User: The target is the conjugal transfer protein TraR from Spirochaetia.

Target sequence: MSPEEKEEFRHKAAEEIARLELTIASLENDTQPIAPNVSLGRLTRMDAIQNKSVAEANLNAARNRLQRIRERLDQLDSPDFQRCKICGSEVPAARILYLLDAQTCLDCATN

Starting binder sequence: SSPREKAVDILIEVSKRFSPEAREAMMDAVQQSEADSLPDLVAAVYQKLPPADREKFLELVRKAQ

In silico complex, binder last:
Amino acid sequence: MSPEEKEEFRHKAAEEIARLELTIASLENDTQPIAPNVSLGRLTRMDAIQNKSVAEANLNAARNRLQRIRERLDQLDSPDFQRCKICGSEVPAARILYLLDAQTCLDCATN
Amino acid sequence: SSPREKAVDILIEVSKRFSPEAREAMMDAVQQSEADSLPDLVAAVYQKLPPADREKFLELVRKAQ
């Protein structure tokens, strides 16, 4: 990647990390234990349990993506940064910039 | 190998047909979206594109599938 493309990645990765940190903090507040409540009907309690499960899945996905973007940012100055972790082929700069967490070339990603 | 990666690769190819300004808007929309399907990512990009580019974008996505 050119010096300009590396600086673009650094900037965009930092922006997305900051956004994900806010998303994660919000989701952590939304995953509190569901308290029993006799004033709620059975369907309302089931909806609350289902919403908590969706929030936990979203939280795990956000944490995993945040960790992957951080790892990529830490690797930016590595000589192997643009190398596919599976086959060693070059990972196109466009995949890296659009995804922020990409570690595989197009062929390995589609299999 | 994720559905998101497959969808983003399609959008990267489509983006080559657009001005530098439209490509930047497309990239920002994809970067800021957690969507993992092509229809949802297309919706996110569509909202960020200037109206003049929207019909061309949808046609090119349709052809890329």
């Amino acid at each position: 990647m050119s010096p300009e493309e590396k600086e673009e990645f650094r900037h965009k990765a930092a922006e997305e990390i900051a956004r994900l940190e806010l998303t994660i903090a919000s989701l952590e507040n939304d995953t509190q234990p569901i308290a029993p409540n006799v004033s709620l009907g059975r369907l309302t309690r089931m909806d609350a349990i289902q919403n908590k499960s969706v929030a936990e899945a979203n939280l795990n996905a956000a944490r995993n993506r945040l960790q992957r973007i951080r790892e990529r940012l830490d690797q930016l100055d590595s000589p192997d940064f643009q190398r596919c972790k599976i086959c060693g082929s070059e990972v196109p700069a466009a995949r890296i910039l659009y995804l922020l967490d990409a570690q595989t070339c197009l062929d390995c990603a589609t299999n | 190998s994720s559905p998101r990666e497959k969808a983003v690769d399609i959008l990267i190819e489509v983006s080559k047909r657009f001005s530098p300004e439209a490509r930047e808007a497309m990239m920002d929309a994809v970067q800021q979206s957690e969507a993992d399907s092509l229809p949802d990512l297309v919706a996110a990009v569509y909202q960020k594109l200037p109206p003049a580019d929207r019909e061309k974008f949808l046609e090119l996505v349709r052809k890329a599938q």

All structures and mutation effects here are inferred from computational predictions, not measured. What does Met27→Pro do in the binder?

Advisor: The calculation strongly disfavors Met27→Pro. Met27, in binder helix 2, rests against target Leu97 and Tyr98, while the proline candidate has no reliably predicted pose. Proline is shorter and lacks a backbone NH, so it may compromise both packing and helix.

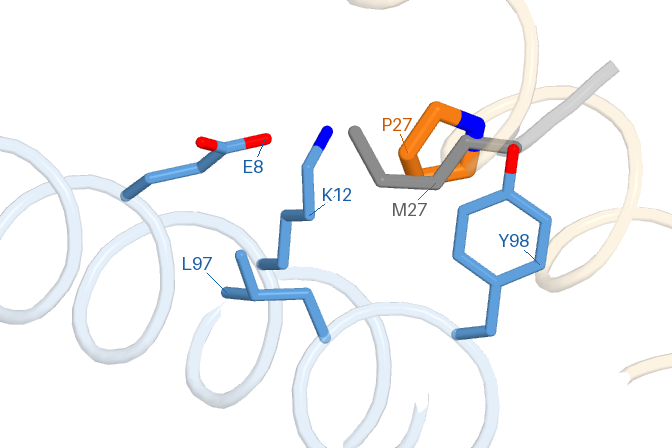
Met27→Pro near target Glu8, Lys12, Leu97 and Tyr98, with the old side chain gray, the new one orange and target residues blue. Each close-up shows one of several predicted models, with close polar atoms joined by dashes; the discussion ignores those that don't recur across predictions.

User: What about Gln31→Asn?

Advisor: Gln31→Asn is strongly disfavored. From helix 2, Gln31 touches target Lys12, Tyr98 and Leu100, hydrogen-bonds to the backbone of target Leu97, and bonds through its own backbone to target Arg65. Asparagine keeps the amide but is one carbon shorter, which may be why the placement becomes uncertain.

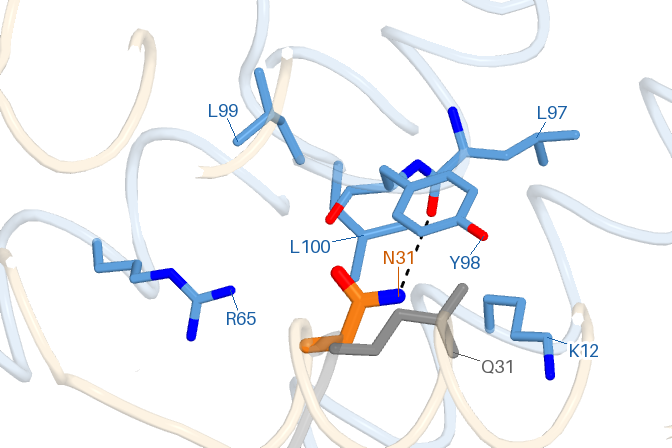
Gln31→Asn with target Lys12, Arg65, Leu97, Tyr98 and Leu100.

User: How does Asp9→Leu fare?

Advisor: It is heavily disfavored. Asp9, in helix 1, forms a salt bridge with target Arg95 and touches target Leu106. Leucine could suit that nonpolar neighbor but cannot pair with arginine, and no dependable complex emerges.

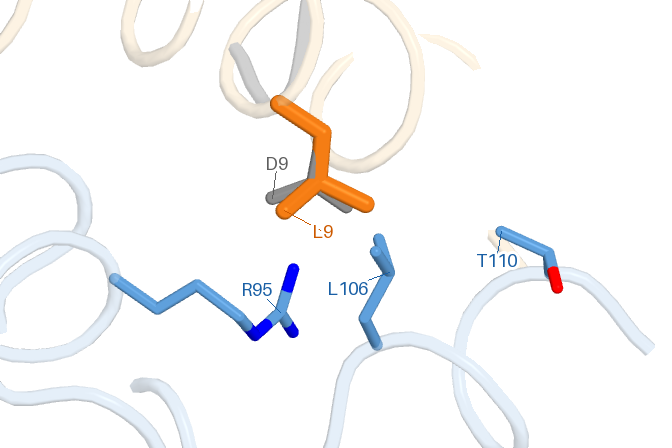
Asp9→Leu laid onto the baseline pose, beside target Arg95, Leu106 and Thr110.

User: And Glu5→Asp?

Advisor: The calculation disfavors it by a wide margin. Glu5, in helix 1, pairs with target Arg95 and lies against target Leu99. The pose becomes unreliable although the charge is preserved, suggesting that reach matters.

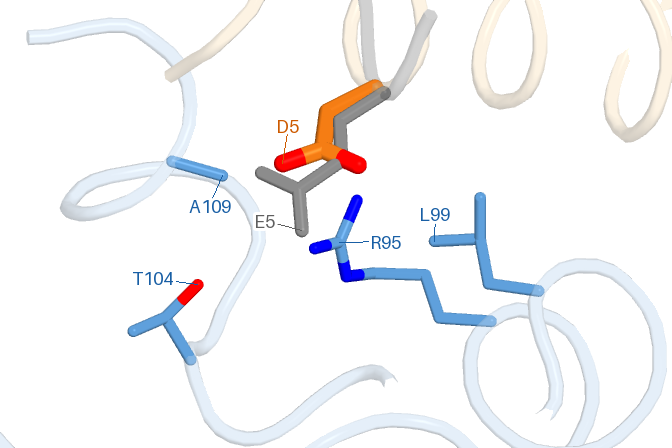
Glu5→Asp laid onto the baseline pose, near target Arg95, Leu99 and Ala109.

User: What happens with Glu5→Phe plus Gln31→Tyr?

Advisor: This candidate is strongly disfavored. Aromatic rings replace both the acid that pairs with target Arg95 and the amide that bonds to target Leu97. The binder cannot be placed with confidence, and the two effects cannot be separated.

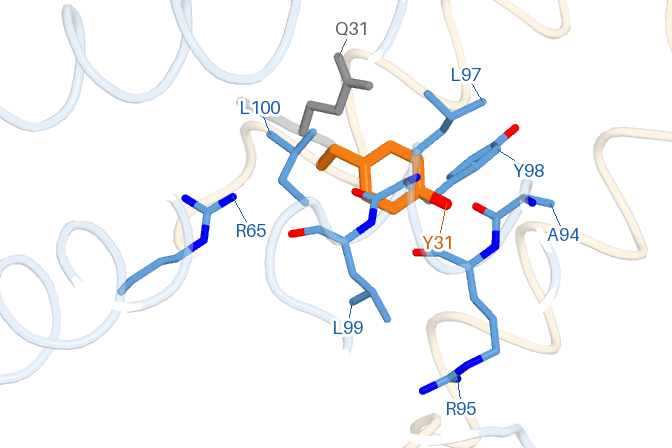
Gln31→Tyr laid onto the baseline pose, among target Arg65, Leu97, Tyr98 and Leu100.

User: What about Glu5→Gln?

Advisor: Glu5→Gln is sharply disfavored. Glutamine has glutamate's length but no charge to offer target Arg95, and the pose is uncertain. Together with the aspartate result, this suggests that position 5 needs both length and charge.

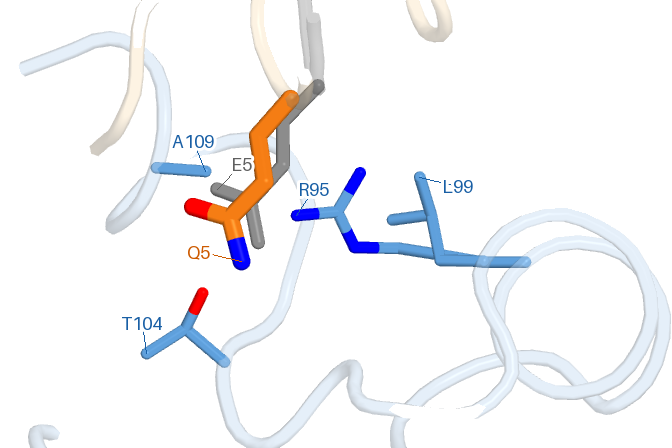
Glu5→Gln with target Arg95, Leu99 and Ala109.

User: How about Arg4→Lys?

Advisor: The calculation strongly disfavors it. Arg4, in helix 1, sits near the similarly charged target Arg65. Lysine remains positive yet yields no trustworthy pose, a result these contacts do not explain.

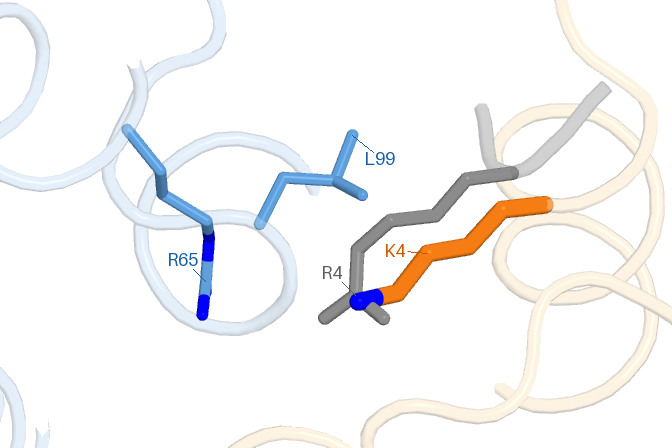
Arg4→Lys beside target Arg65 and Leu99.

User: What does Ser1→Pro do?

Advisor: Ser1→Pro is disfavored. At the binder's N-terminus, Ser1 touches target Ala109, and their backbones share a hydrogen bond. Proline's ring may constrain that geometry, though the new pose is too uncertain to tell.

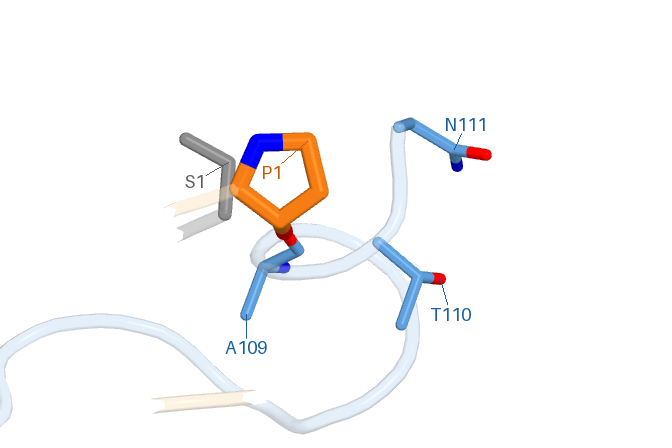
Ser1→Pro near target Ala109, Thr110 and Asn111.

User: And Ser1→Phe?

Advisor: That is disfavored too. A bulky ring replaces the serine beside target Ala109, and the placement is again doubtful. Both results fit a preference for a small, polar residue here.

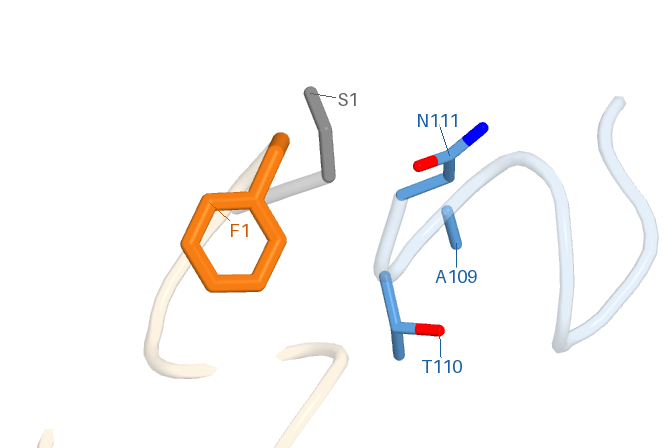
Ser1→Phe near target Ala109, Thr110 and Asn111.

User: What about Met27→Lys with Gln32→Glu?

Advisor: The calculation is about neutral on this pair, so the starting design remains the baseline. Lys27 keeps the contact with target Tyr98 and trades target Leu97 for a salt bridge with target Glu8. Also in helix 2, Gln32 only grazes target Glu16 and Arg19, whereas the backbone of Glu32 hydrogen-bonds to that arginine. Binder Gln31 loses its packing against target Tyr98, so gains and losses may cancel.

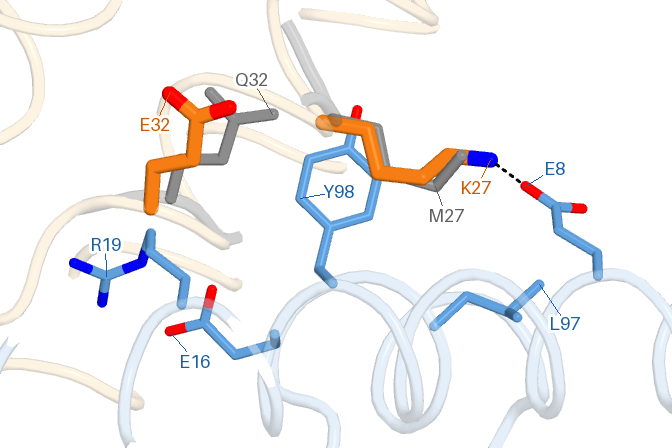
Met27→Lys and Gln32→Glu with target Glu8, Glu16, Arg19, Leu97 and Tyr98.

User: How do Ile12→Trp and Gln31→Asp fare together?

Advisor: They are strongly disfavored. Ile12, in helix 1, nestles against target Ala94, Arg95 and Tyr98, where tryptophan may be too large. Aspartate at 31 lacks the amide that can donate a hydrogen bond to target Leu97. No reliable pose emerges, and either mutation could be responsible.

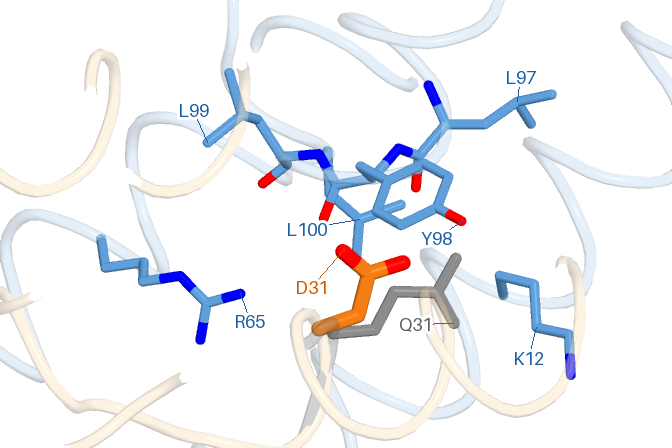
Gln31→Asp laid onto the baseline pose, among target Lys12, Arg65, Leu97 and Tyr98.

User: What does Glu34→Pro do?

Advisor: The calculation strongly favors Glu34→Pro, and this candidate becomes the baseline. Glu34, in a binder loop, forms a salt bridge with target Arg19 but also lies near the negative target Glu16. Pro34 makes no consistent target contact, while the backbone of binder Gln32 gains a hydrogen bond to target Arg19. Relief of charge repulsion or a stiffer loop may be the benefit. The new bond alone may not explain it, since it also appears in the neutral Lys27/Glu32 candidate.

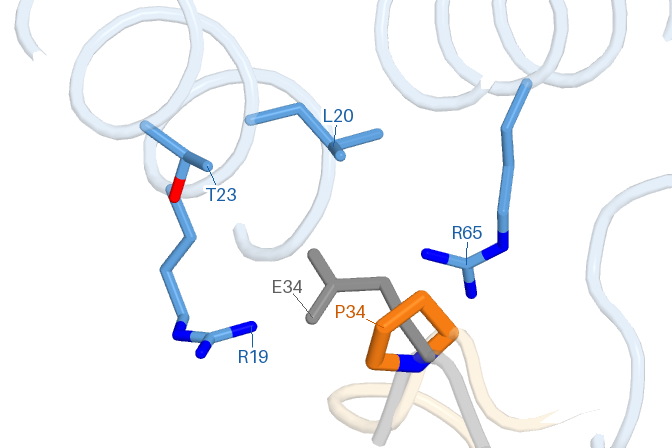
Glu34→Pro with target Arg19, Leu20, Thr23 and Arg65.

User: On that baseline, what about Glu21→Lys with Gln31→Asn?

Advisor: The pair is disfavored. Position 21, in helix 2, has no lasting target contact before or after. Asn31 keeps the links to target Arg65, Leu97 and Leu100 and bonds to the backbone of target Tyr98, but no longer packs against that tyrosine or target Lys12, which binder Met27 now touches. The lost packing may matter, though an effect of Lys21 cannot be excluded.

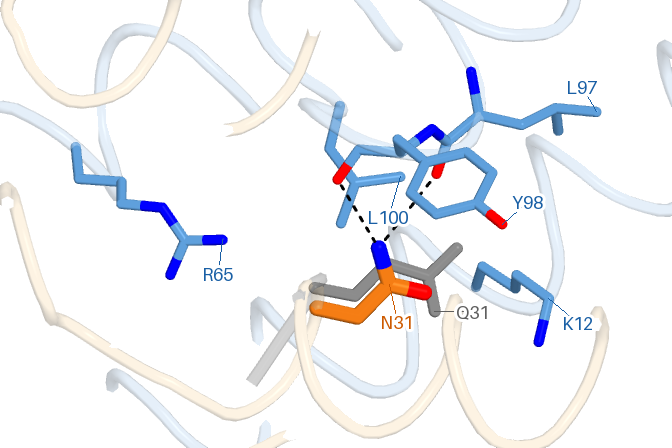
Gln31→Asn with target Lys12, Arg65, Leu97, Tyr98 and Leu100.

User: And Met27→Pro with Gln31→Asn?

Advisor: The calculation disfavors this combination. Pro27 keeps target Tyr98 and exchanges target Leu97 for Lys12. Asn31 gives up packing against target Lys12 and Tyr98 but adds hydrogen bonds to target Arg65 and the backbones of target Tyr98 and Leu100. Elsewhere, binder Met26 reaches target Tyr98, and binder Asp28 approaches the like-charged target Glu15. In helix 1, Glu5 leaves target Leu99 and Asp9 loses its salt bridge to target Arg95. The extra hydrogen bonds apparently do not make up for this rearrangement.

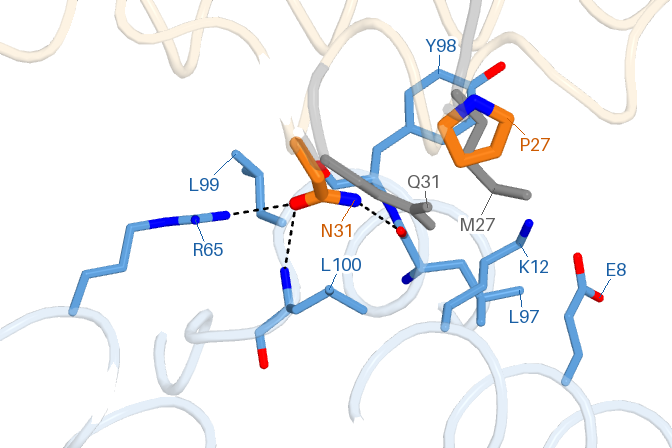
Met27→Pro and Gln31→Asn with target Lys12, Arg65, Leu97, Tyr98 and Leu100.

User: What happens with Asp9→Phe plus Met27→Gln?

Advisor: This candidate is heavily disfavored. It removes a charged partner of target Arg95 and puts a polar amide where methionine meets target Leu97 and Tyr98. Either could account for the lack of a dependable pose.

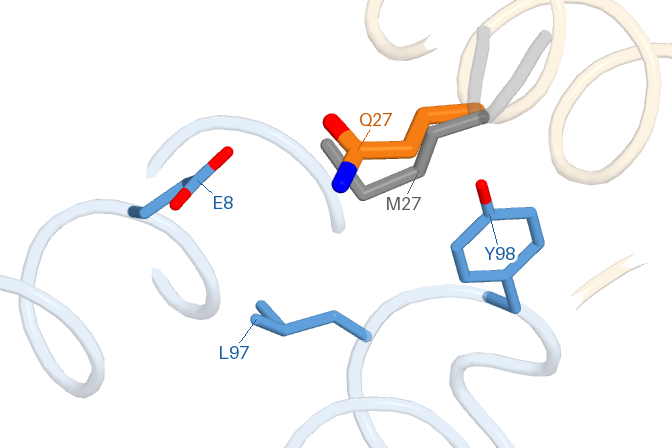
Met27→Gln laid onto the baseline pose, near target Glu8, Leu97 and Tyr98.

User: How about Ser2→Ala with Lys6→Arg?

Advisor: The calculation favors the pair, and both join Pro34 in the baseline. Early in helix 1, Ser2 only brushes target Ala109, whereas Ala2 rests against target Thr110. Arg6 touches that threonine just as Lys6 does. Meanwhile, binder Glu5 loses its contact with target Leu99, and binder Asp9 its salt bridge with target Arg95. The added packing or alanine's taste for helices may outweigh these losses, but neither mutation can be credited alone.

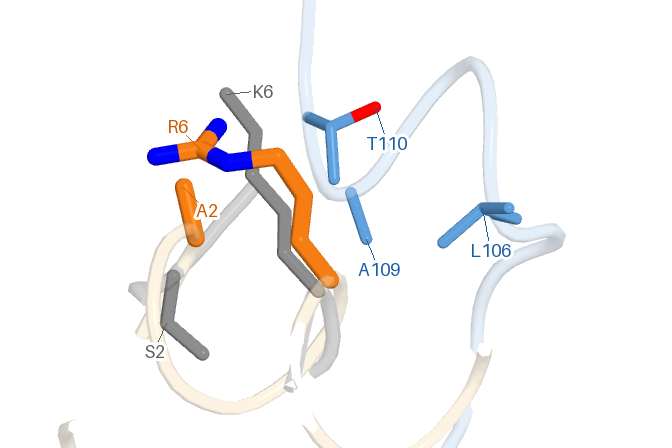
Ser2→Ala and Lys6→Arg beside target Leu106, Ala109 and Thr110.

User: What does Val8→Leu do?

Advisor: Val8→Leu is strongly disfavored. Val8, in helix 1, sits against target Tyr98 and Leu99. Leucine is also nonpolar, but longer and differently branched, and its uncertain pose suggests a snug site that selects for shape.

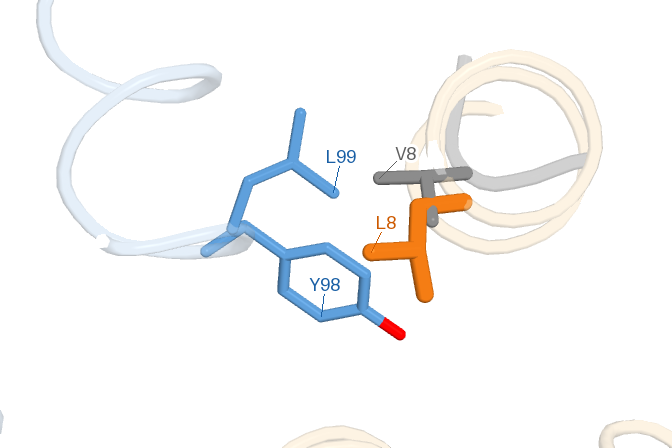
Val8→Leu with target Tyr98 and Leu99.

User: And Gln32→His with Ser33→Trp?

Advisor: The calculation disfavors them by a large margin. His32 replaces the backbone bond to target Arg19 with side-chain hydrogen bonds to target Glu16 and Arg19, and leans on that arginine. In the binder loop, Ser33 skims target Arg65, while Trp33 finds no steady partner. Binder Gln31 also stops packing against target Tyr98. That loss or an exposed tryptophan may be costly, but the two mutations are not tested separately.

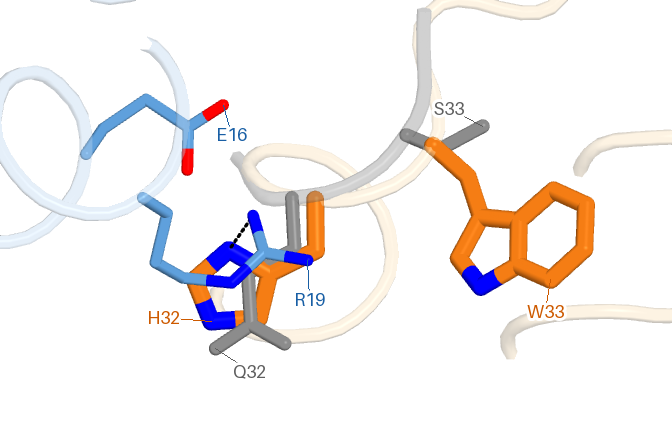
Gln32→His and Ser33→Trp near target Glu16 and Arg19.

User: Which design comes out best overall?

Advisor: The one carrying Ser2→Ala, Lys6→Arg and Glu34→Pro. It is strongly favored over the start, and its interface is predicted with confidence.

Final binder sequence: SAPRERAVDILIEVSKRFSPEAREAMMDAVQQSPADSLPDLVAAVYQKLPPADREKFLELVRKAQ

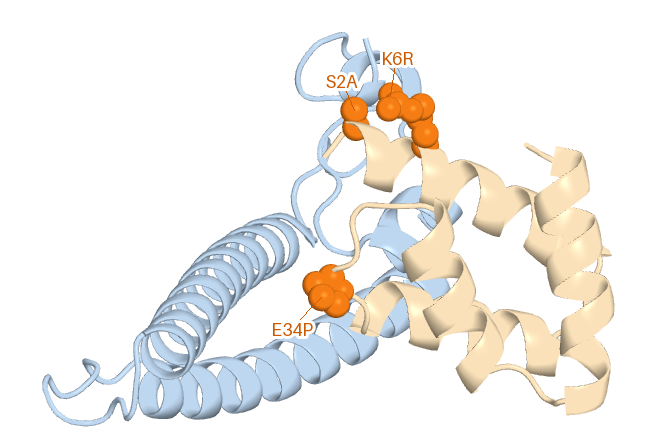
The final complex, with the target pale blue, the binder pale orange and the side chains that differ from the start as orange spheres.

User: What does this target want from a binder?

Advisor: The predictions favor close packing around target Tyr98 and its neighbors, supplied by binder Val8, Ile12, Met27 and Val30, with binder Ser15 hydrogen-bonding to the tyrosine. Compact, branched side chains appear to suit positions 8 and 12, and a long one suits 27, where lysine is tolerated alongside Glu32. Position 31 does best with glutamine, which combines packing with a bond to the target backbone.

Around this core, the favored design pairs binder Glu5 with target Arg95, apparently needing both length and charge, and binder Glu24 and Asp28 with target Lys12. It keeps Ser1, Arg4 and Asp9, sets Ala2 and Arg6 against target Thr110, and has proline at 34 in place of an acid near target Glu16.

The predictions argue against proline at 27, bulkier residues at the contact positions tested, and treating conservative swaps as safe: Arg4→Lys, Glu5→Asp, Val8→Leu and Gln31→Asn are each strongly disfavored on their own.